# Shaping a helical minibinder against anti-sigma F factor

Target, anti-sigma F factor from Sporosarcina: MKNELTLSFLAIEENEALARMAMTCFITPLDPTLEEISEFKTIVSEAVTNAIIHGYECDGKSLVTIHATIEDRLIKMTVKDEGMGIFDVEQAMEPMFTTKPQMERSGMGFTIMESFADCIRVDSTLGAGTIVTFEKNFSPVTEVSRMR

Starting binder, 78 residues: SREALLRKEAMSLNLIKMFYELMQYEYDQFVAKMADPNVPETPAELIKNYARDKKRNQRRIADVKELLGEVRAQLAAL

Modelled complex:
């Protein structure tokens, strides 16, 4: 199977749900399990919310862009903003709990994405924005599992 | 595999704990900012931001609890 999607939308809180639903529809032909759907929806929500809230502060005028490809059972997805960026990406990616307000919400989002994606990459420059890239392999579907 | 499912279960439980701790921290910050006349945010902005943050964390907890239920169902079937 091969497919590709590019989606752009304004940085408003309501568009997290739009992105989540659109991307769930995009993966539906892979016939994912309930667990895989839940993991994927969570990854999309965290990446998009990071761009809307932390990248742009919900400015209602800047664009978040998703680009995604499916090849066989592998999705590759990027979520791009041109917002504030992340000062210390390595610190933001650490799994440790932090009480620093400006780092806490981004760090938890990346912890969630890293937990459920097969891999995640964050490319960010302070003042220039962030690109979050993740990959997820969907497990082969068996006919016996489906009949239950 | 069983080991992978056990790791997902442990991770899910830890995430839920972290989200409750984050919600407590954000509530404490909200209360402190509402009492501080020198914060740059208006009271209306503080309320809006807190309501948004609370709703986001409630969604995160609900999502991870749903995943935890699926993981536990799979473990029980082994």
């Amino acid at each position: 199977m091969k497919n590709e999607l590019t989606l752009s939308f304004l940085a408003i809180e309501e568009n997290e749900a739009l992105a989540r639903m659109a991307m769930t529809c995009f993966i539906t032909p892979l016939d994912p399990t309930l667990e895989e759907i839940s993991e994927f929806k969570t990854i999309v929500s965290e990446a998009v919310t990071n761009a809307i809230i932390h990248g742009y502060e919900c400015d209602g005028k800047s664009l978040v862009t998703i680009h995604a490809t499916i090849e066989d059972r592998l999705i590759k997805m990027t979520v791009k903003d041109e917002g504030m960026g992340i000062f210390d990406v390595e610190q933001a990616m650490e799994p440790m709990f932090t009480t620093k307000p400006q780092m806490e919400r981004s760090g938890m989002g990346f912890t969630i994405m890293e937990s459920f994606a097969d891999c995640i990459r964050v490319d960010s420059t302070l003042g220039a924005g962030t690109i979050v890239t993740f990959e997820k392999n969907f497990s082969p579907v068996t006919e016996v599992s489906r009949m239950r | 595999s069983r080991e992978a499912l056990l790791r997902k279960e442990a991770m899910s439980l830890n995430l839920i704990k972290m989200f409750y701790e984050l919600m407590q921290y954000e509530y404490d910050q909200f209360v402190a900012k509402m009492a501080d006349p020198n914060v740059p945010e208006t009271p209306a902005e503080l309320i809006k931001n807190y309501a948004r943050d609370k709703k986001r964390n409630q969604r995160r907890i609900a999502d991870v609890k749903e995943l935890l239920g699926e993981v536990r169902a799979q473990l029980a079937a082994l």

The site is mostly helical. Helix 1 of the binder lies across a hydrophobic patch formed by the target's Met108, Ile112 and Phe116. Helix 2 follows a more polar surface that includes the target's Glu13, Arg20, Glu35, Glu39 and Glu46.

All structures and effects described here are model predictions, and none has been tested at the bench. Each design makes one edit to the template, the best design so far, and is compared with it.

## The hydrophobic patch and the acidic surface beside it

Editing leucine 22 to phenylalanine, on helix 1, is neutral in silico. The leucine rests against the target's Met108, and the ring keeps that contact while reaching Met103. The binder's Arg60 also picks up target Met108 as its Met18 lets go, so the changes may offset one another. The template keeps leucine.

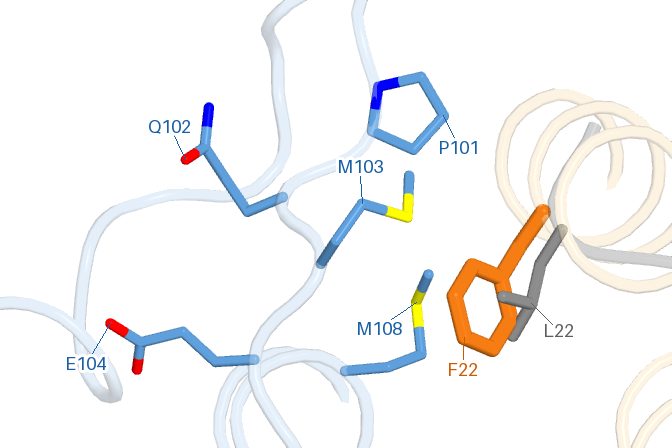
Leucine 22 to phenylalanine near target Met103 and Met108, with the old side chain gray, the new one orange and target residues blue. Here and below, any dashes link polar atoms that lie close in one sampled model; the text counts only contacts that most of the models share.

On helix 2, arginine 52 to tyrosine gives a predicted loss. The arginine lies against the target's Ile53 and forms a salt bridge with its Glu13. Tyrosine cannot supply that charge, a plausible cause, but the variant cannot be placed reliably enough to read its contacts. Arginine stays.

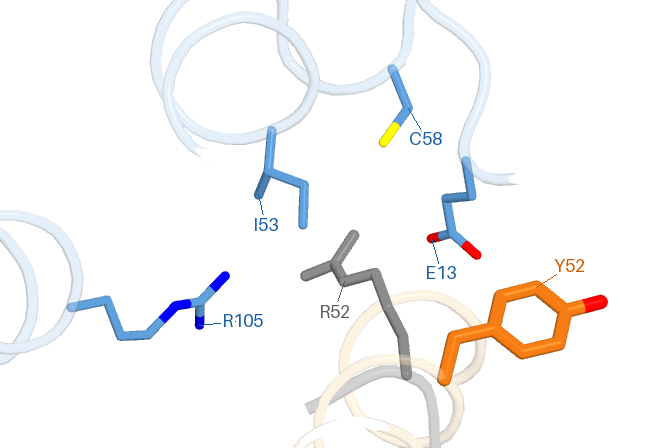
Arginine 52 to tyrosine, overlaid on the template's pose, with target Glu13 and Ile53.

Changing leucine 22 to tyrosine leaves predicted affinity about where it was. Tyrosine retains the contact with target Met108, meets Glu104 and hydrogen-bonds to the backbone of Met103, while the binder's Arg60 again reaches target Met108. The added contacts bring no evident advantage, and the edit is set aside.

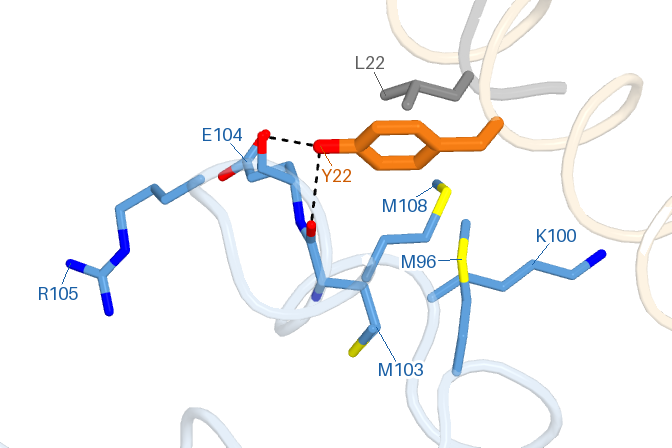
Leucine 22 to tyrosine, with target Met103, Glu104 and Met108.

Methionine 11 to asparagine, earlier on helix 1, performs on a par with the template. Methionine sits against the target's Ser115 and Phe116, which the shorter, polar asparagine only grazes. Close packing here seems dispensable, though the template retains methionine.

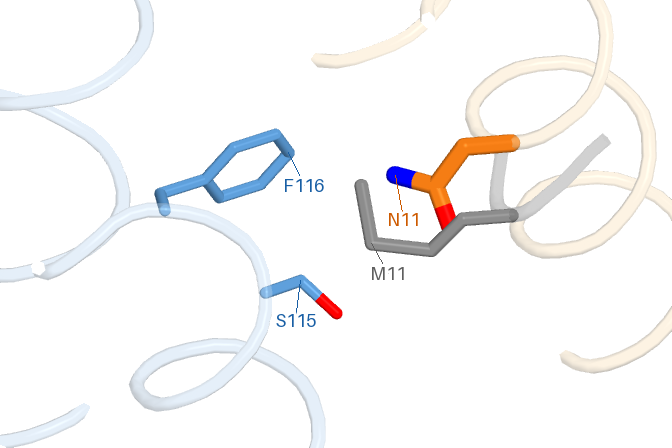
Methionine 11 to asparagine beside target Ser115 and Phe116.

For arginine 60 to methionine, on helix 2, the predicted effect is negative. Arginine spans both kinds of surface, pairing with the target's Glu46 and leaning on its Ile112. Methionine offers a flexible hydrocarbon-like chain without the charge, so the missing salt bridge may be responsible, although the variant's binding geometry is uncertain. The edit is dropped.

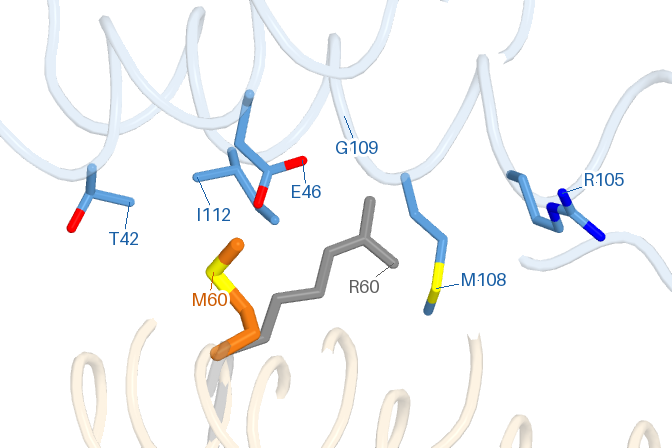
Arginine 60 to methionine, overlaid on the template's pose, with target Glu46, Met108 and Ile112.

## Along helix 2

Editing the binder's leucine 46 to isoleucine makes no appreciable predicted difference. Neither side chain stays in contact with the target, which fits the result, and leucine remains.

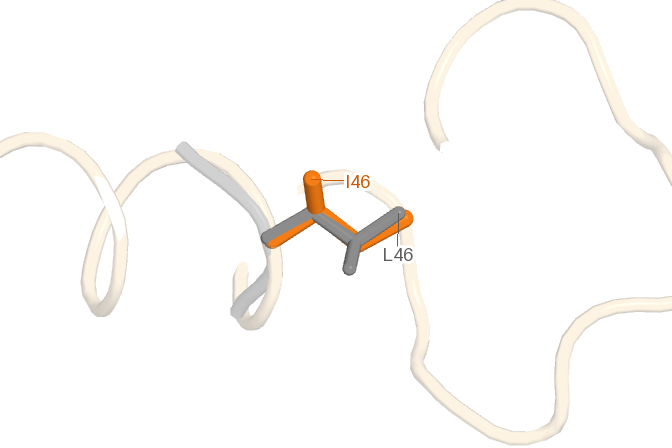
Leucine 46 to isoleucine, with no target residue near enough to draw.

Editing leucine 67 to isoleucine produces a large predicted gain. Leucine contacts the target's Glu35, Glu39 and Phe116, and isoleucine exchanges Glu35 for Ser38. Other contacts appear along the helix: binder Glu66 hydrogen-bonds to target Ser38, binder Arg59 pairs with target Glu16, and binder Arg60 meets target Met108.

The isomers have the same volume, but isoleucine branches closer to the backbone. That shape may let the whole helix seat better against the target. This design becomes the template, carrying Ile67 forward.

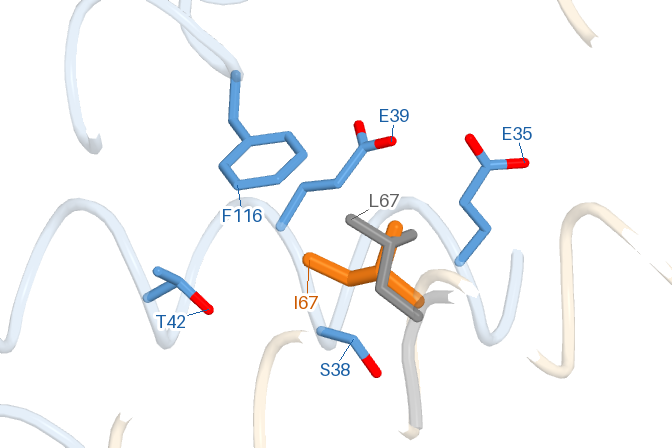
Leucine 67 to isoleucine among target Glu35, Ser38, Glu39 and Phe116.

## The charged middle of the site

Arginine 59 to leucine is expected to reduce affinity. In the template, this helix 2 arginine forms salt bridges with the target's Glu16 and Glu46, despite lying near the target's positive Arg20. Leucine finds no lasting contact. Binder Glu66 also loses a salt bridge to target Lys41, and binder Leu22 parts from target Glu104. The attraction to the glutamates apparently outweighs the nearby repulsion, and arginine is kept.

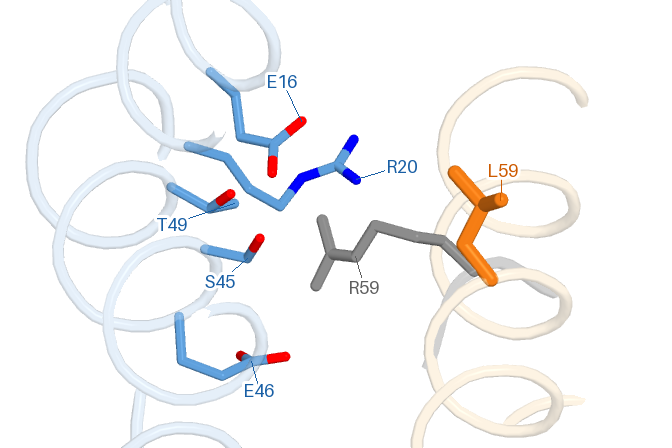
Arginine 59 to leucine, with target Glu16, Arg20 and Glu46.

The design with arginine 59 to histidine underperforms in silico and is not retained. Histidine is polar, but shorter and mostly uncharged, and it too fails to engage the target. The same Glu66 and Leu22 contacts go, along with a salt bridge from binder Asp63 to target Arg20. New contacts from binder Leu15 and Tyr25, to target Met96 and Gln102 respectively, do not compensate. Both replacements suggest a need for reach and positive charge.

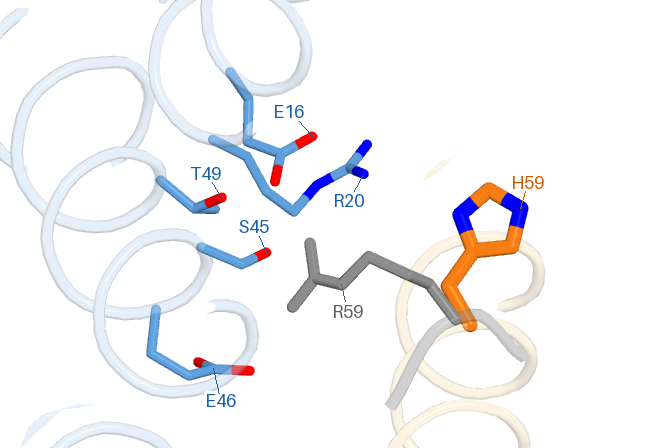
Arginine 59 to histidine, with target Glu16, Arg20 and Glu46.

One turn along, aspartate 63 to asparagine brings a predicted loss. Aspartate pairs with the target's Arg20, whereas the neutral amide merely brushes its Thr42, and the bridge from binder Glu66 to target Lys41 disappears. Because the side chains are so similar in size, charge is the likely difference. Aspartate stays.

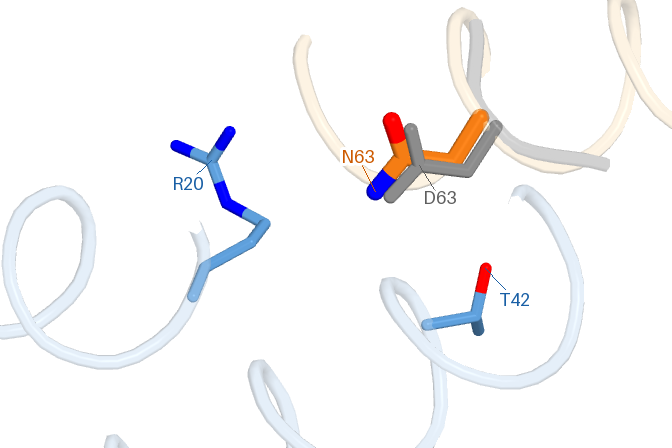
Aspartate 63 to asparagine beside target Arg20 and Thr42.

For arginine 56 to valine, also on helix 2, the predicted effect is positive. Arginine forms a salt bridge with target Glu46, hydrogen-bonds to His54 and lies against Thr49, and valine keeps only the Thr49 contact. Nearby, binder Arg59 gains a hydrogen bond to target Thr49, and binder Asp63 settles against target Thr42. On helix 1, Tyr25 meets target Pro101 while Leu22 leaves target Glu104.

The binder's Arg59 and Arg60 already pair with target Glu46, so a compact, neutral residue may relieve crowding among the positive charges. Val56 joins Ile67 in the template.

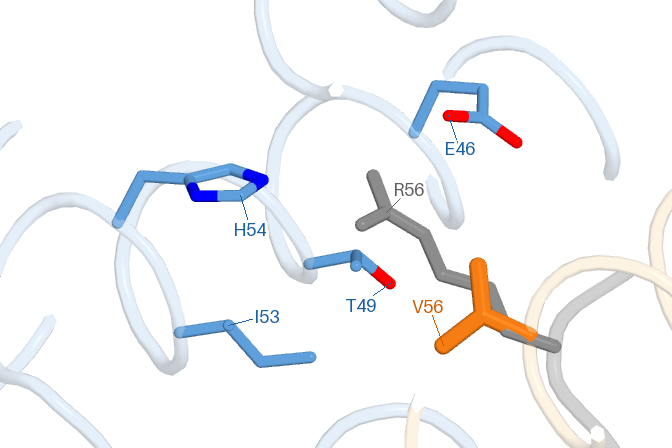
Arginine 56 to valine, with target Glu46, Thr49 and His54.

## The Glu35 edge and the Ile112 surface

Glutamate 70 to phenylalanine, late in helix 2, is predicted to be neutral. Both residues lie against the target's Leu34 and Glu35, and the ring adds Ser38. Removing a negative charge beside a glutamate might seem helpful, and the contacts do not explain the lack of benefit. The template is unchanged.

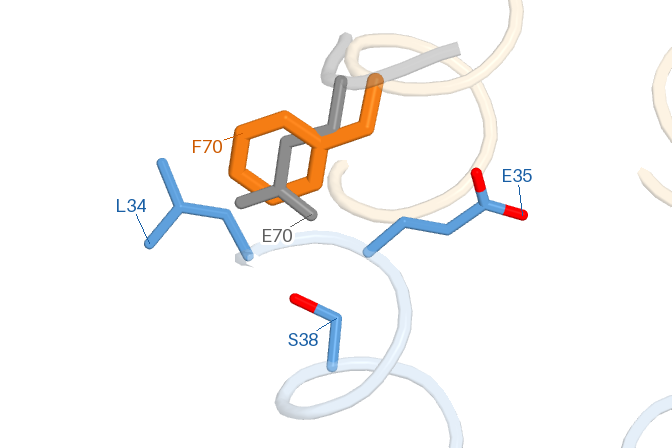
Glutamate 70 to phenylalanine, with target Leu34, Glu35 and Ser38.

On helix 1, phenylalanine 19 to valine is expected to enhance affinity. The ring contacts the target's Met108 and Ile112, while valine reaches only Met108. The contacts alone do not account for the gain, though less bulk may let the surfaces fit together more easily. Val19 is carried into the template.

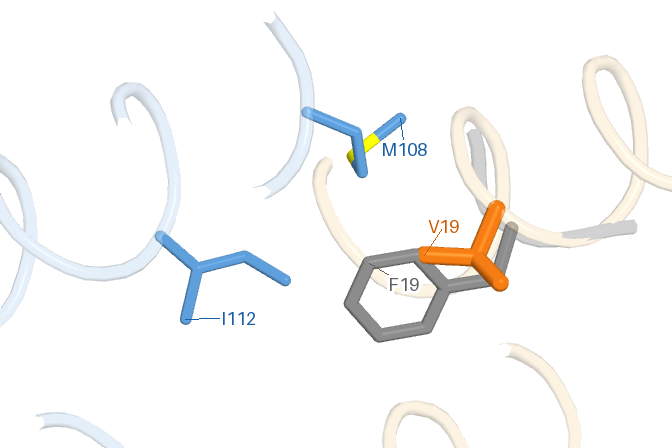
Phenylalanine 19 to valine beside target Met108 and Ile112.

Arginine 60 to tyrosine gives a large predicted loss. Here the arginine lies against the target's Glu46, Met108 and Ile112 and keeps its salt bridge to Glu46. No dependable arrangement emerges for the tyrosine complex. As with methionine, the lost charge is a likely cause, and a rigid ring may also fit poorly. Arginine remains.

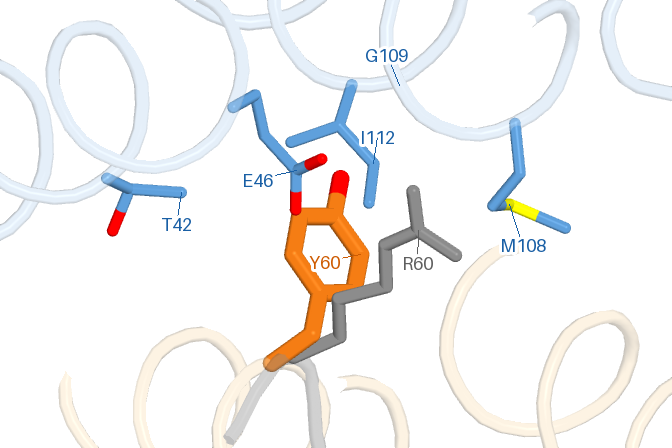
Arginine 60 to tyrosine, overlaid on the template's pose, with target Glu46, Met108 and Ile112.

Near the end of helix 2, glutamine 74 to tyrosine roughly matches the template in silico. A hydrogen bond to target Glu35 gives way to packing against target Met147, and binder Arg52 comes near the like-charged target Arg105. The exchange appears even, so glutamine stays.

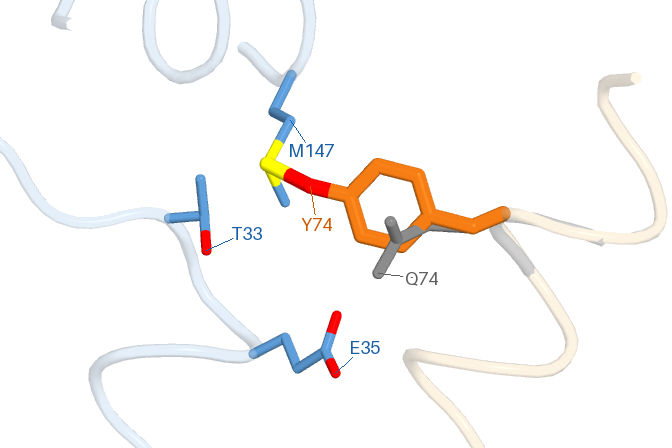
Glutamine 74 to tyrosine, with target Glu35 and Met147.

## Around Arg20 and the margins of the site

With aspartate 63 to arginine, the design underperforms in silico. The new side chain pairs with target Glu16 and touches Ser45, but it also lies against target Arg20, replacing an attraction with a repulsion. Among other shifts, binder Lys55 pairs with target Glu13, binder Arg52 loses its packing there, and binder Arg59 moves away from target Arg20 and Ser45. Taken with the asparagine design, this suggests that position 63 needs its negative charge, which the template keeps.

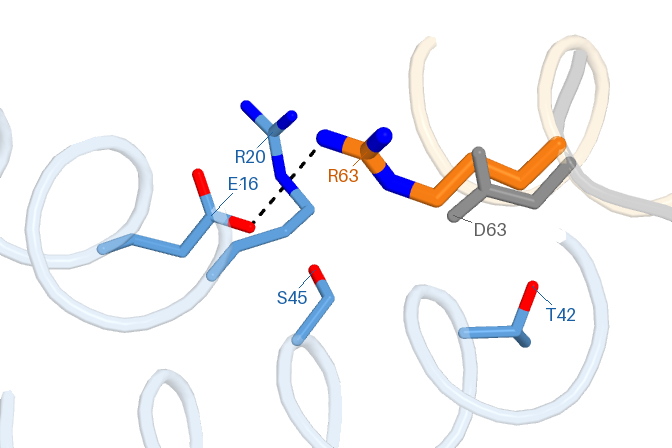
Aspartate 63 to arginine among target Glu16, Arg20, Thr42 and Ser45.

Glutamate 21 to glutamine has essentially no predicted effect. This helix 1 position makes no persistent target contact with or without its charge, and the edit is not adopted.

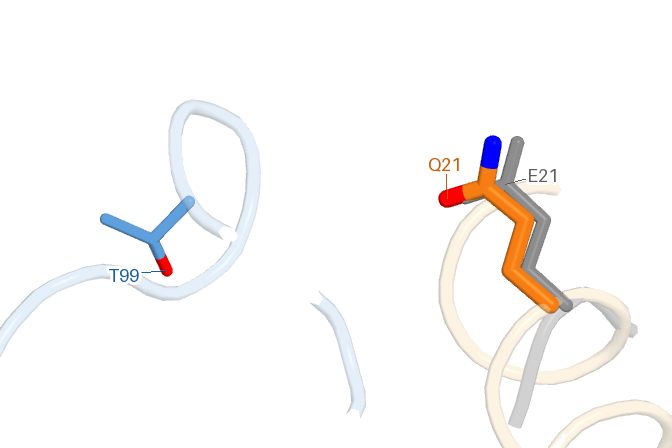
Glutamate 21 to glutamine, with target Thr99.

Lysine 55 to arginine, on helix 2, leaves expected affinity much the same. Lysine only skims target Glu13, while arginine forms a salt bridge with it. However, binder Arg52 loses its packing on that glutamate and approaches target Arg105, so the binder's arginines may be competing for one partner. Lysine stays.

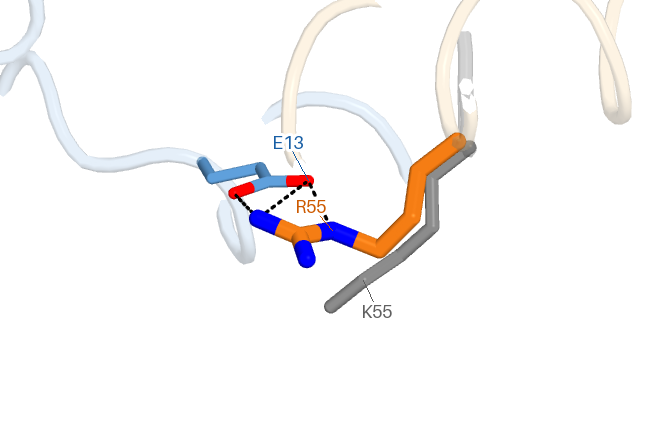
Lysine 55 to arginine beside target Glu13.

## The whole interface

The best design combines leucine 67 to isoleucine, arginine 56 to valine and phenylalanine 19 to valine. It far outperforms the start in silico, and its interface is modelled with confidence.

Final binder: SREALLRKEAMSLNLIKMVYELMQYEYDQFVAKMADPNVPETPAELIKNYARDKKVNQRRIADVKEILGEVRAQLAAL

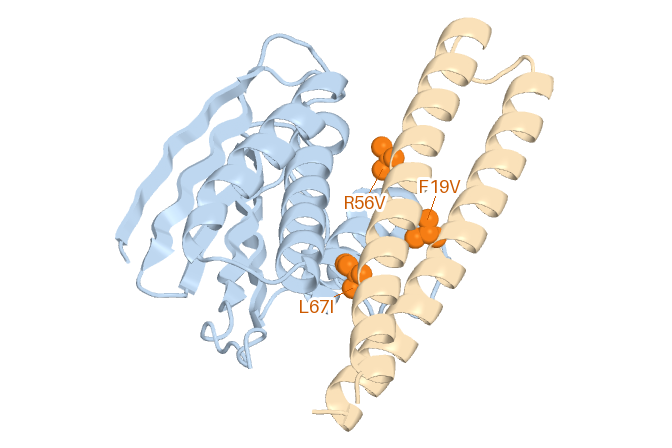
The final complex, with the target pale blue, the binder pale orange and the side chains that differ from the start as orange spheres.

The predictions favor a helix 2 whose charges complement the target's. Binder Arg60 links the target's Glu46 to its hydrophobic patch, binder Arg59 also pairs with Glu46, and binder Asp63 answers target Arg20. Position 52 prefers arginine to tyrosine beside target Glu13 and Ile53. Every tested removal or reversal of these charges is a predicted loss.

Around them, the predictions favor beta-branched hydrophobic side chains: isoleucine at 67 against target Ser38, Glu39 and Phe116, valine at 56 against target Thr49, and valine at 19 against target Met108. The bulkier arginine at 56 and phenylalanine at 19 are best avoided, as is leucine at 67. Binder positions 11, 21, 22, 46, 55, 70 and 74 tolerate the replacements tried, and added contacts among them bring no predicted gain.